# Side-chain choices in a minibinder against an FHA domain-containing protein

The target is an FHA domain-containing protein from Actinomycetota, or possibly one domain of it.

Target sequence: MHDEESAVERTMSLDSQPAVDEGTVHRLSPHDQAAVDALGEDDALLIVHYGPNQGARFLLDVDVTTAGRSVSGDIFLDDVTVSREHVQFIRDGRDFYVRDAGSLNGTYVNRVLTTEALLHDGDEVQIGKYRMTFYPGRTS

Starting minibinder: QRYQREATEEELRDIQAYGRYYLDEEWGIGEEDGYQMVAPTINVQPPDDADDGSLIPIVFAAFEDENGNLVIPIFTLEEAREYARRQRQQ

Co-folded model of the target and the binder:
């Protein structure tokens, strides 16, 4: 999406919200783009763009996916800045929410400290040193 | 809050130097973007993680631009110290 005059003024928002200088959805490698394109309509992908294990991908294909430093969770984020039970990613239909699970260091969505938020295409979730971007499945 | 403490003067220098490096190298935010560090927060012992025994000082190095926009890199205090040590050896 180039920023010319078309998408932004319809308003608010489709992915036209030029909210972000960190929105890297336009810079996915072909490999990462193919992974996103392969998602089922009710699934989503998280891709770690900054932090330990850069480039890691995590599939969100169930109703509750846990993330934290505990090996018993669904997404294992092995860094001291991450609480053992840090967040949950919660699927409701095609929507996904991130909910902080009482972490010490907090959870940030698009750089804002957040207890719970609906995730949109290209949103950044920061969990400790991990910054990852949310890519929902395509609807055709 | 009760697990937070103020940084010492030496720690502030290390945090400032490493935080600036972190913004530039990890987030692509350079000096020209106008962010300056505000008072950082150091969490020493997370109560919810106490059963794994971790006692690592974690720095929340908030940076603010002239419009009040915040970015908050998070790193360990030891990372900042190590960076500062390496810079002095050059």
């Amino acid at each position: 999406m180039h920023d010319e005059e078309s998408a932004v003024e319809r308003t608010m928002s489709l992915d036209s919200q030029p909210a972000v200088d960190e929105g890297t959805v336009h810079r996915l490698s072909p490999h990462d783009q193919a992974a996103v394109d392969a998602l089922g309509e009710d699934d989503a992908l998280l891709i770690v763009h900054y932090g330990p294990n850069q480039g890691a991908r995590f599939l969100l294909d169930v109703d509750v996916t846990t993330a934290g430093r505990s090996v018993s969770g669904d997404i294992f984020l092995d860094d001291v800045t991450v609480s053992r039970e840090h967040v949950q990613f919660i699927r409701d239909g095609r929507d996904f929410y991130v909910r902080d699970a009482g972490s010490l260091n907090g959870t940030y969505v698009n750089r804002v400290l957040t207890t719970e938020a609906l995730l949109h295409d290209g949103d950044e979730v920061q969990i400790g040193k991990y910054r990852m971007t949310f890519y929902p499945g395509r609807t055709s | 809050q009760r697990y937070q403490r103020e940084a010492t003067e030496e720690e502030l220098r290390d945090i400032q130097a490493y935080g600036r490096y972190y913004l530039d190298e990890e987030w692509g935010i350079g000096e020209e973007d106008g962010y300056q560090m505000v008072a950082p927060t150091i969490n020493v012992q997370p109560p919810d993680d106490a059963d794994d025994g971790s006692l690592i000082p974690i720095v929340f190095a908030a940076f603010e631009d002239e419009n009040g926009n915040l970015v908050i890199p998070i790193f360990t205090l030891e990372e900042a110290r190590e960076y500062a040590r390496r810079q002095r050896q050059q």

Every structure and every effect on binding described here, however plausible, is computed rather than measured.

## The binder's first helix and its strands

What happens with isoleucine in place of the binder's Glu26, in the first helix, and glutamate in place of both Leu70 and Ile74, in strands 5 and 6?

Result: The variant ranks lower than the starting design, which remains the baseline. Neither can be placed reliably on the target, so contacts offer no explanation.

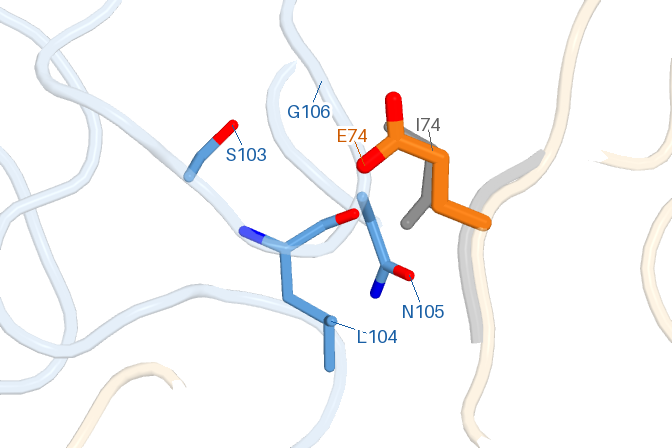
Glutamate in place of Ile74, with the old binder laid onto the new pose, the old side chain gray, the new one orange, and target Ser103, Leu104, Asn105 and Gly106 blue. The close-ups each come from a single predicted structure, whose polar contacts are dashed; the text follows the consensus of the predictions, so the two can differ.

What about aspartate in place of Trp27, in the binder's first helix?

Result: The edit is predicted to be deleterious and is dropped. A large aromatic surface gives way to a small charged group, but without a dependable model of either complex, no particular contact can be blamed.

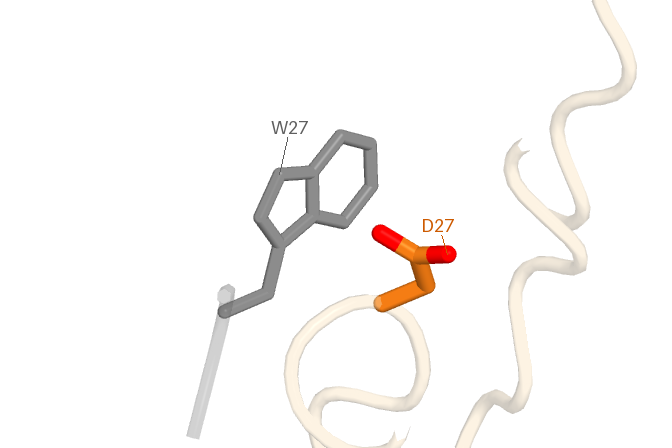
Aspartate in place of Trp27, with the old binder laid onto the new pose and no target residue near enough to draw.

How does glutamate in place of the binder's Ile74 fare on its own?

Result: It is computed to be unfavorable, and Ile74 stays. The binding geometry is still uncertain. Isoleucine is nonpolar and well suited to strands, so the cost could lie in the binder's fold or at the interface.

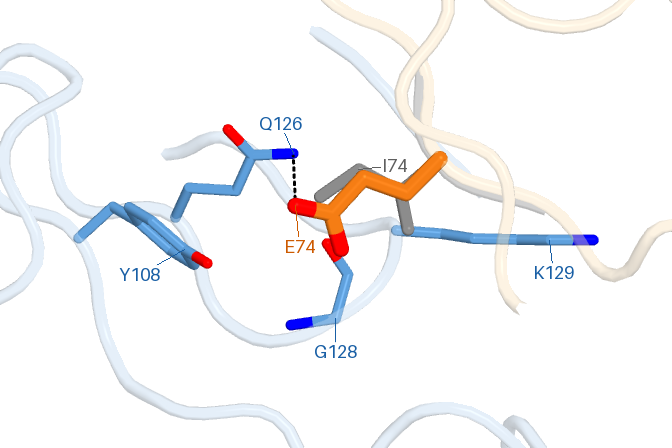
Glutamate in place of Ile74, with the old binder laid onto the new pose, near target Tyr108, Gln126, Gly128 and Lys129.

And tyrosine in place of Ile72, in the loop between the binder's strands 5 and 6?

Result: This variant is more likely to bind, by the model, and becomes the baseline. The binder now takes up a well-defined position, with Tyr72 resting against target Tyr108 and Arg111 and its backbone hydrogen-bonded to target Gln126. A flat ring probably suits these aromatic and guanidinium neighbors better than a branched aliphatic chain does.

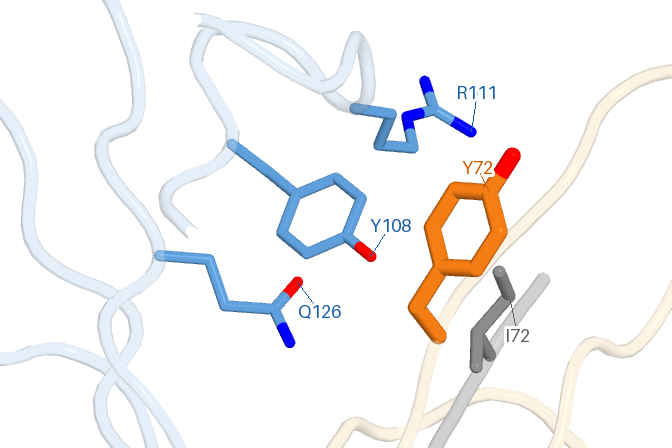
Tyrosine in place of Ile72, beside target Tyr108, Arg111 and Gln126.

What comes of lysine in place of the binder's Arg2, in a loop, together with tyrosine in place of Ile56 and phenylalanine in place of Ile58, in strand 3?

Result: The combination ranks lower and is set aside. In the baseline, Arg2 lies against target Leu104, Ile56 grazes target Val80, and Ile58 lightly meets target Val80, Thr81 and Asn105. The variant no longer docks convincingly. The aromatic rings may be too bulky for this patch, though their effect cannot be separated from that of the lysine.

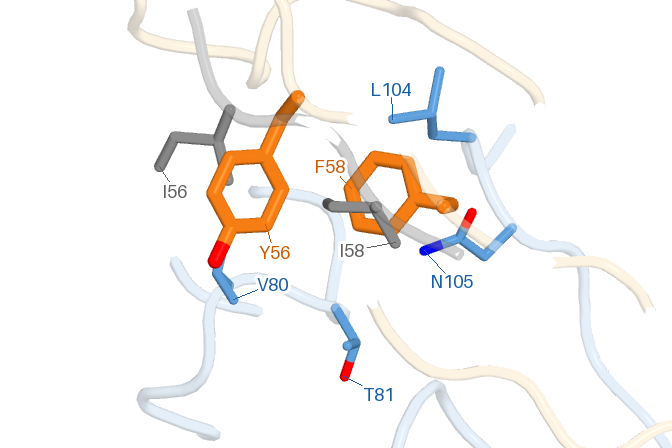
Phenylalanine in place of Ile58 and tyrosine in place of Ile56, near target Val80, Thr81, Leu104 and Asn105.

What does isoleucine in place of the binder's Glu26 do as a single edit?

Result: It is predicted to be beneficial and joins the baseline. Where Glu26 only brushes target Tyr50, Ile26 settles against target Gly51, and their backbones form a hydrogen bond. Further hydrogen bonds link binder Tyr22 to the backbone of target Lys129, the backbone of binder Trp27 to target Arg131, and binder Tyr35 to target Arg111, while binder Phe60 loses its packing with target Tyr108. Glycine leaves room for a close approach, which a nonpolar side chain may make more easily than a charged one.

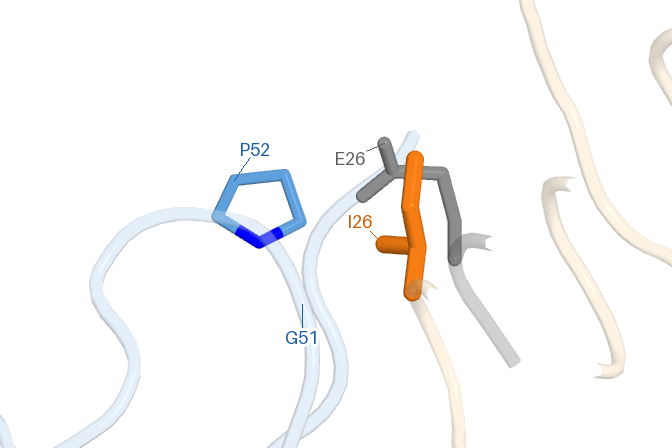
Isoleucine in place of Glu26, next to target Gly51 and Pro52.

What if the binder has glutamate back in place of Ile26, serine in place of the loop residue Glu66, and valine in place of Leu70?

Result: The model finds this variant less likely to bind, so the baseline stands. Binder residue 26 gives up target Gly51 for a faint contact with target Tyr50. Binder position 66 has no lasting contact either way, and position 70 still only skims target Arg111. The binder shifts, losing the hydrogen bonds from its Arg2, Tyr22 and Trp27 to target Leu104, Lys129 and Arg131, respectively. Undoing the previous edit is a plausible cause, but the other edits may contribute.

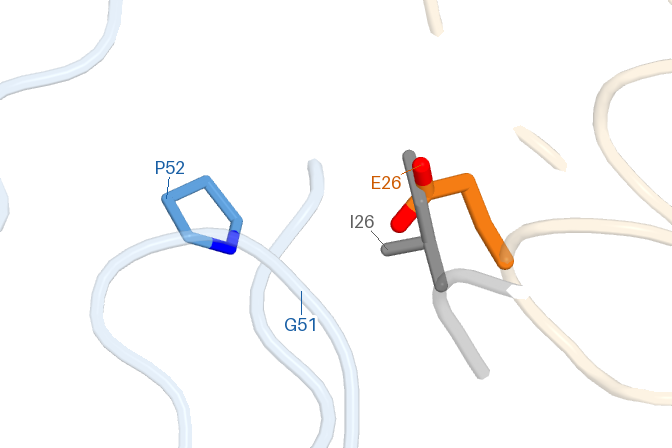
Glutamate in place of Ile26, near target Gly51 and Pro52.

And if glutamate in place of Ile26 comes with histidine in place of Arg2 and threonine in place of Phe60, in the binder's strand 3?

Result: This variant ranks far higher, and all three edits carry forward. His2 lies against target Leu104, whereas Arg2 hydrogen-bonds to its backbone. Thr60 only grazes target Asn105 and Tyr108, whereas Phe60 presses against that asparagine. Glu26 again trades target Gly51 for a light touch on Tyr50.

The binder also moves. Its Tyr22, Trp27 and Tyr35 lose the hydrogen bonds that came with Ile26, but its Asn43 now hydrogen-bonds to target Asn105, its Gln45 bonds to the backbone of target Val80, and its Asp48 meets target Arg69. A smaller residue at position 60 may permit this new seating, although no single edit can take the credit.

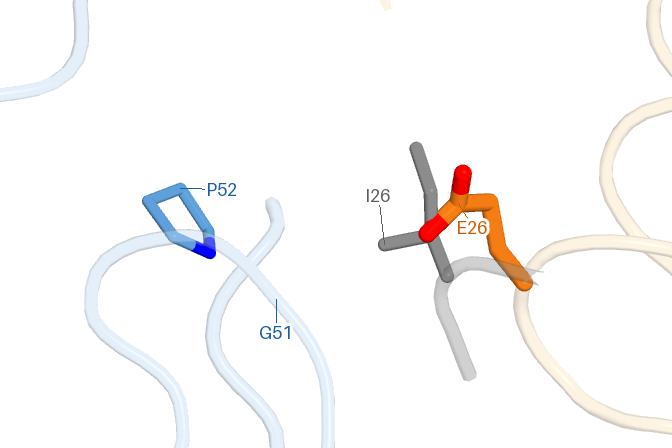
Glutamate in place of Ile26, shown with target Gly51 and Pro52.

## Around the target's Thr81, Asn105 and Lys129

What is the effect of serine in place of Phe75, in the binder's strand 6?

Result: The edit is computed to be strongly unfavorable and is not kept. Phe75 makes only glancing contact with target Thr81 and Lys129, yet with serine the model cannot settle on a complex. Such slight contacts hardly explain the loss, and the ring may instead support the binder's own fold.

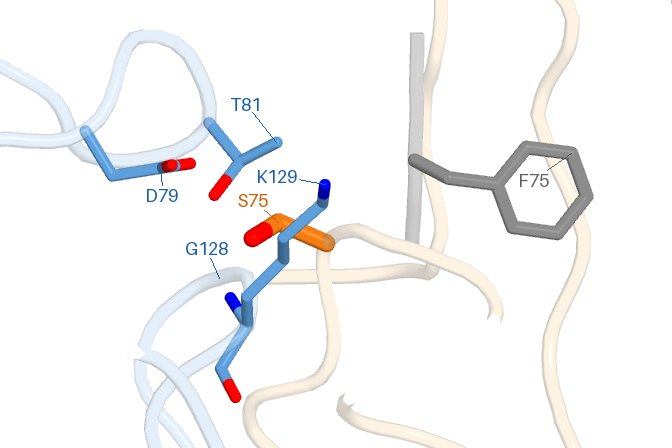
Serine in place of Phe75, with the variant laid onto the earlier pose, near target Asp79, Thr81, Gly128 and Lys129.

How does the binder fare with aspartate in place of Asn43 in strand 2, valine in place of Ile58, and lysine in place of Glu79 in helix 2?

Result: It is far less likely to bind, by the model, and the baseline is unchanged. Asp43 loses the asparagine's packing against target Leu104 and its hydrogen bonds to that residue's backbone and to target Asn105. Val58 merely brushes Asn105, whereas Ile58 covers target Val80, Thr81 and Asn105. Lys79 loses the salt bridge to target Lys129 and may repel it.

The binder shifts, and its His2, Gln45 and Asp48 leave their partners. New contacts with target Pro52, Ser83 and the Lys129 backbone evidently do not compensate. Each edit's share of the loss is unknown.

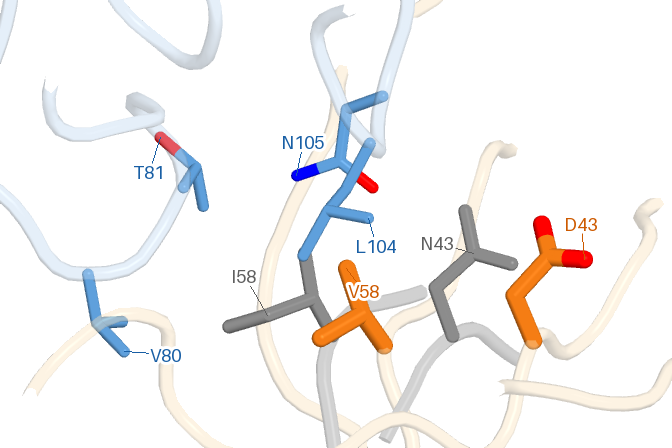
Valine in place of Ile58 and aspartate in place of Asn43, near target Val80, Thr81, Leu104 and Asn105.

What if valine in place of the binder's Ile58 comes instead with glutamate in place of the loop residue Asp49 and threonine in place of Leu70?

Result: The set is computed to be favorable and becomes the baseline. Val58 stays against target Thr81 and Asn105 but gives up Val80, while binder positions 49 and 70 keep their marginal contacts with target Arg84 and Arg111. These contacts do not explain the gain. It does suggest that valine is not the main problem in the previous variant.

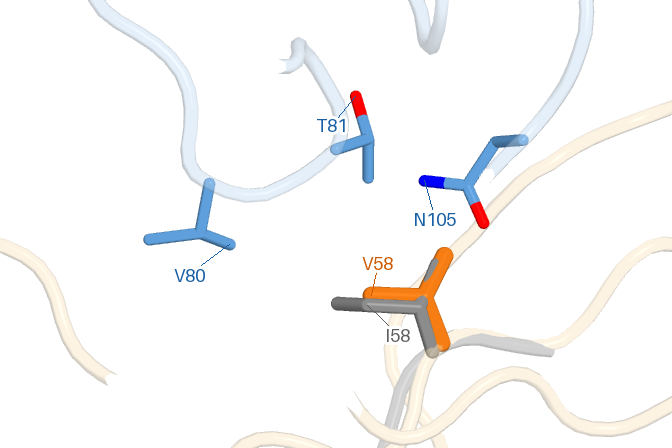
Valine in place of Ile58, beside target Val80, Thr81 and Asn105.

What follows from tyrosine in place of the binder's Glu79?

Result: The variant ranks far lower, so glutamate stays. The salt bridge to target Lys129 disappears, and tyrosine finds no stable partner. Binder Asn43 also loses its hydrogen bond to the backbone of target Leu104, and binder Val58 its packing with target Asn105. The charge pair may therefore help to hold other parts of the interface in place.

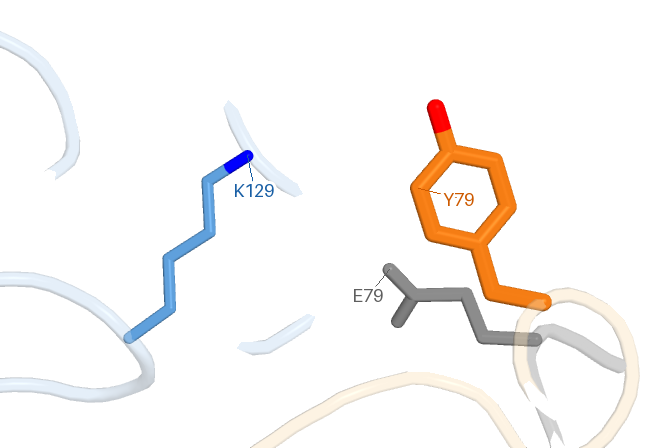
Tyrosine in place of Glu79, near target Lys129.

## Around the target's Tyr108, Arg111 and Gln126

How does phenylalanine in place of the binder's Tyr72 compare?

Result: The edit is predicted to be about neutral, and the baseline keeps tyrosine. Phenylalanine preserves both the packing against target Tyr108 and the backbone hydrogen bond to target Gln126. The ring appears to do the work, with little help from the hydroxyl.

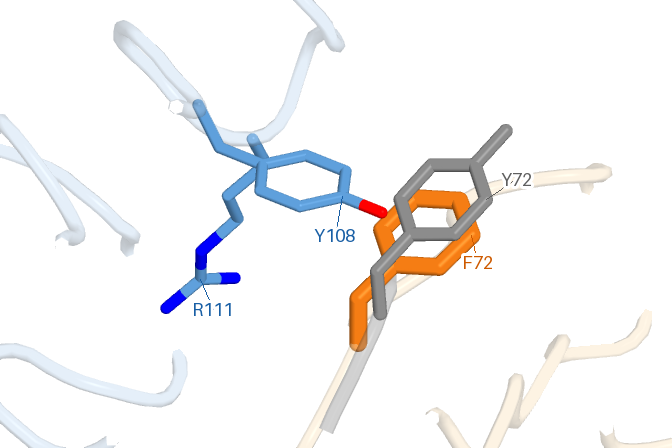
Phenylalanine in place of Tyr72, beside target Tyr108 and Arg111.

And glutamine in place of the binder's Trp27?

Result: This edit is predicted to be highly deleterious and is discarded. Tryptophan spans target Arg111, Gln126 and Arg131, while glutamine reaches only Arg131. Closer contact between binder Glu49 and target Arg84 does not make up the difference. The broad indole probably gives these long side chains a surface to lie on, which a smaller polar residue cannot supply.

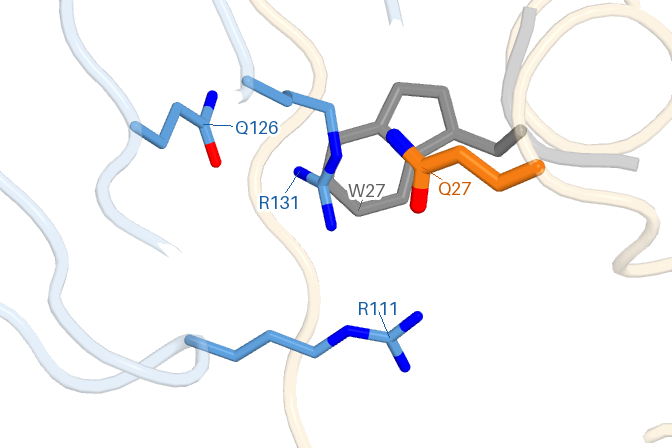
Glutamine in place of Trp27, with target Arg111, Gln126 and Arg131.

## Across the target's loops

What happens with aspartate in place of the binder's loop residue Pro47, isoleucine in place of Val58, and valine in place of Thr70?

Result: The variant ranks higher and is the new baseline. Ile58 regains target Val80 while holding Thr81 and Asn105. Binder position 47 has no persistent contact before or after, and position 70 remains at the fringe of target Arg111. Isoleucine's extra carbon may fill the patch better, but the reverse edit also belongs to a favorable set, so the gain cannot be assigned to it.

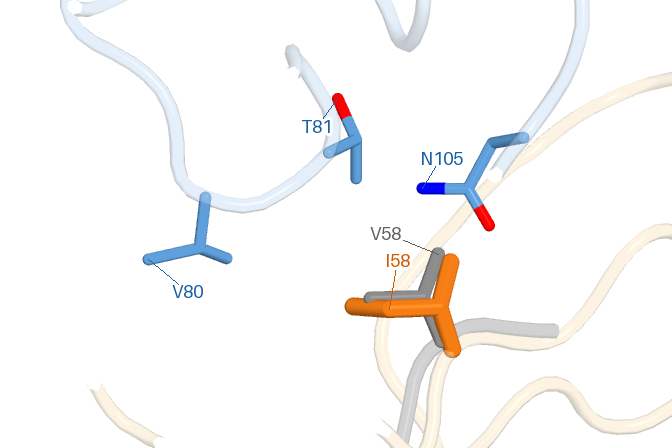
Isoleucine in place of Val58, next to target Val80, Thr81 and Asn105.

What about glutamine in place of the binder's Glu79?

Result: By the model, the variant is much less likely to bind, and Glu79 is retained. Glutamine has nearly the same shape but no charge, and it fails to hold target Lys129. Binder Tyr22 gains a hydrogen bond to that lysine's backbone, and binder Glu26 engages target Gly51 and Pro52. Meanwhile, binder Glu26, Trp27 and Asn43 lose contacts with target Arg131, Arg111 and Leu104, respectively. So close a substitution points to the negative charge as what matters.

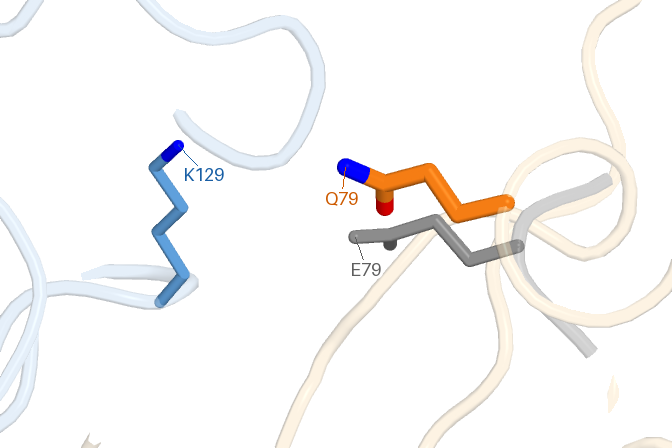
Glutamine in place of Glu79, near target Lys129.

What comes of proline in place of the binder's Glu26, isoleucine in place of Gln45 in strand 2, and aspartate in place of Glu79?

Result: Together they are computed to be very unfavorable, and none is kept. In the baseline, the Glu26 backbone hydrogen-bonds to target Arg131, Gln45 bonds to the backbone of target Val80 and lies against Leu104, and Glu79 pairs with target Lys129. The variant has no trustworthy placement. Proline may distort the helix, isoleucine's side chain cannot hydrogen-bond, and aspartate may be too short for the salt bridge, but these possibilities are not separated.

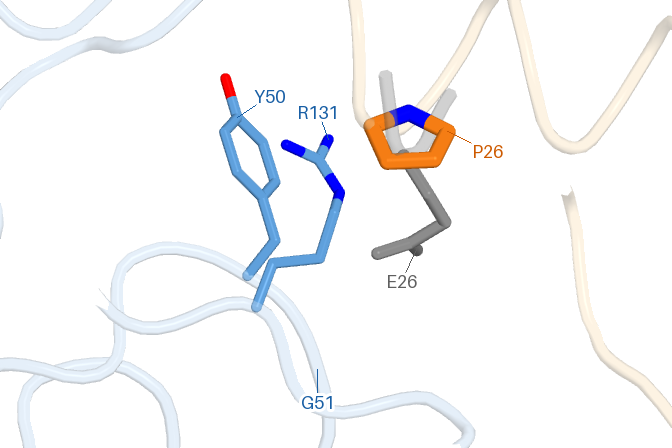
Proline in place of Glu26, with the variant laid onto the earlier pose, near target Tyr50, Gly51 and Arg131.

How does the binder respond to aspartate in place of Glu26, leucine in place of Tyr72, and arginine in place of Ile74?

Result: It ranks far lower, leaving the baseline as it is. The complex becomes uncertain, along with the backbone hydrogen bond from Glu26 to target Arg131, the contacts of Tyr72 with target Tyr108 and Gln126, and the fit of Ile74 against target Thr81 and Gly128. Losing the aromatic ring may hurt. So may putting a charge at position 74, which would agree with the earlier glutamate there.

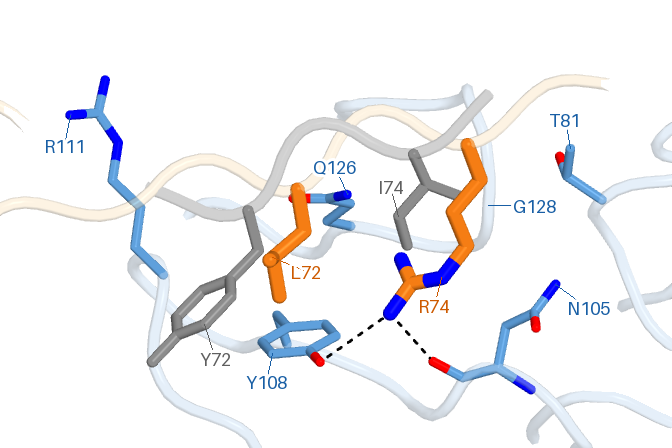
Arginine in place of Ile74 and leucine in place of Tyr72, among target Thr81, Asn105, Tyr108, Arg111, Gln126 and Gly128.

What is the effect of isoleucine in place of His2, asparagine in place of Gly28, and glutamine in place of Asp48, all in binder loops?

Result: The combination is predicted to be deleterious and is not adopted. Ile2 lies against target Leu104 as histidine does, and Asn28 loses the glycine's faint contact with target Glu22. Gln48 exchanges a salt bridge with target Arg69 for a hydrogen bond to target Arg84, while binder Trp27 slips off target Arg111. The lost charge pair is a reasonable suspect, though it is not tested alone.

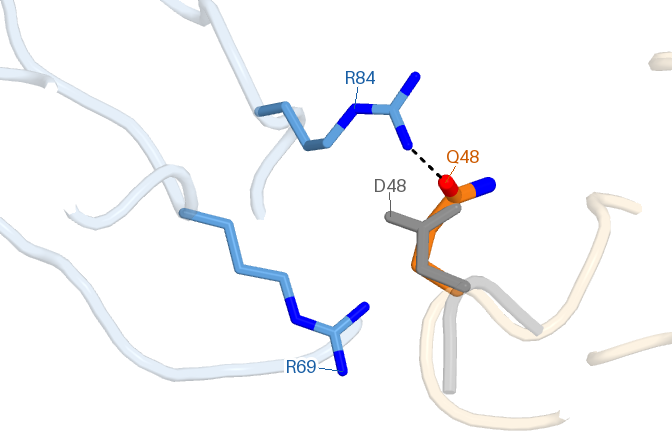
Glutamine in place of Asp48, near target Arg69 and Arg84.

## The interface as a whole

The best design overall is the baseline that adds Asp47 and Val70 and restores Ile58. It also carries His2, Glu49, Thr60 and Tyr72 from earlier edits. It ranks far higher than the start, and its interface is predicted with confidence.

Final sequence: QHYQREATEEELRDIQAYGRYYLDEEWGIGEEDGYQMVAPTINVQPDDEADDGSLIPIVTAAFEDENGNVVYPIFTLEEAREYARRQRQQ

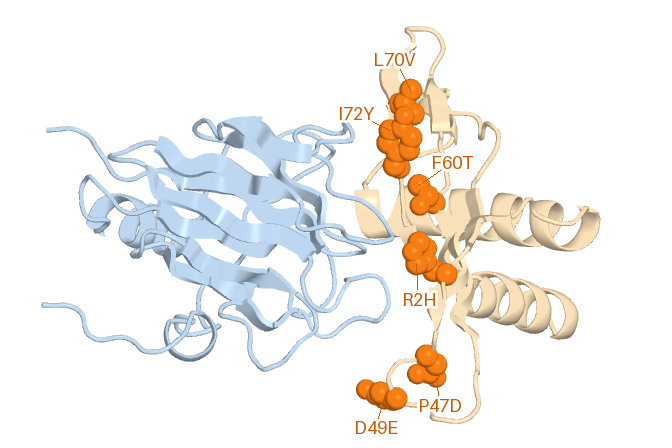
The whole final complex, with the target pale blue, the binder pale orange, and side chains that differ from the start as orange spheres.

What, then, does this target want from a binder? The predictions favor aromatic surfaces at two binder positions: tryptophan at 27, across target Arg111, Gln126 and Arg131, and tyrosine or phenylalanine at 72, against target Tyr108. They also favor branched aliphatic side chains, with binder Ile56 on target Val80, Ile58 on target Val80, Thr81 and Asn105, Val71 on target Arg111, and Ile74 on target Thr81 and Gly128. Valine is tolerated at 58.

Among polar contacts, the clearest preference is for glutamate at binder position 79, opposite target Lys129. Support for binder Asp48 opposite target Arg69 comes only from combined edits, as does support for the amides of binder Asn43 and Gln45, which hydrogen-bond to target Asn105 and the Val80 backbone. Both amides join binder His2 around target Leu104. Binder Glu26 reaches target Arg131 through its backbone, and the preferred side chain there may depend on how the binder sits.

The predictions argue against removing the negative charge at binder position 79, putting smaller polar residues in place of Trp27 or Phe75, placing a charge at 74 and, less certainly, crowding positions 56 and 58 with aromatic rings.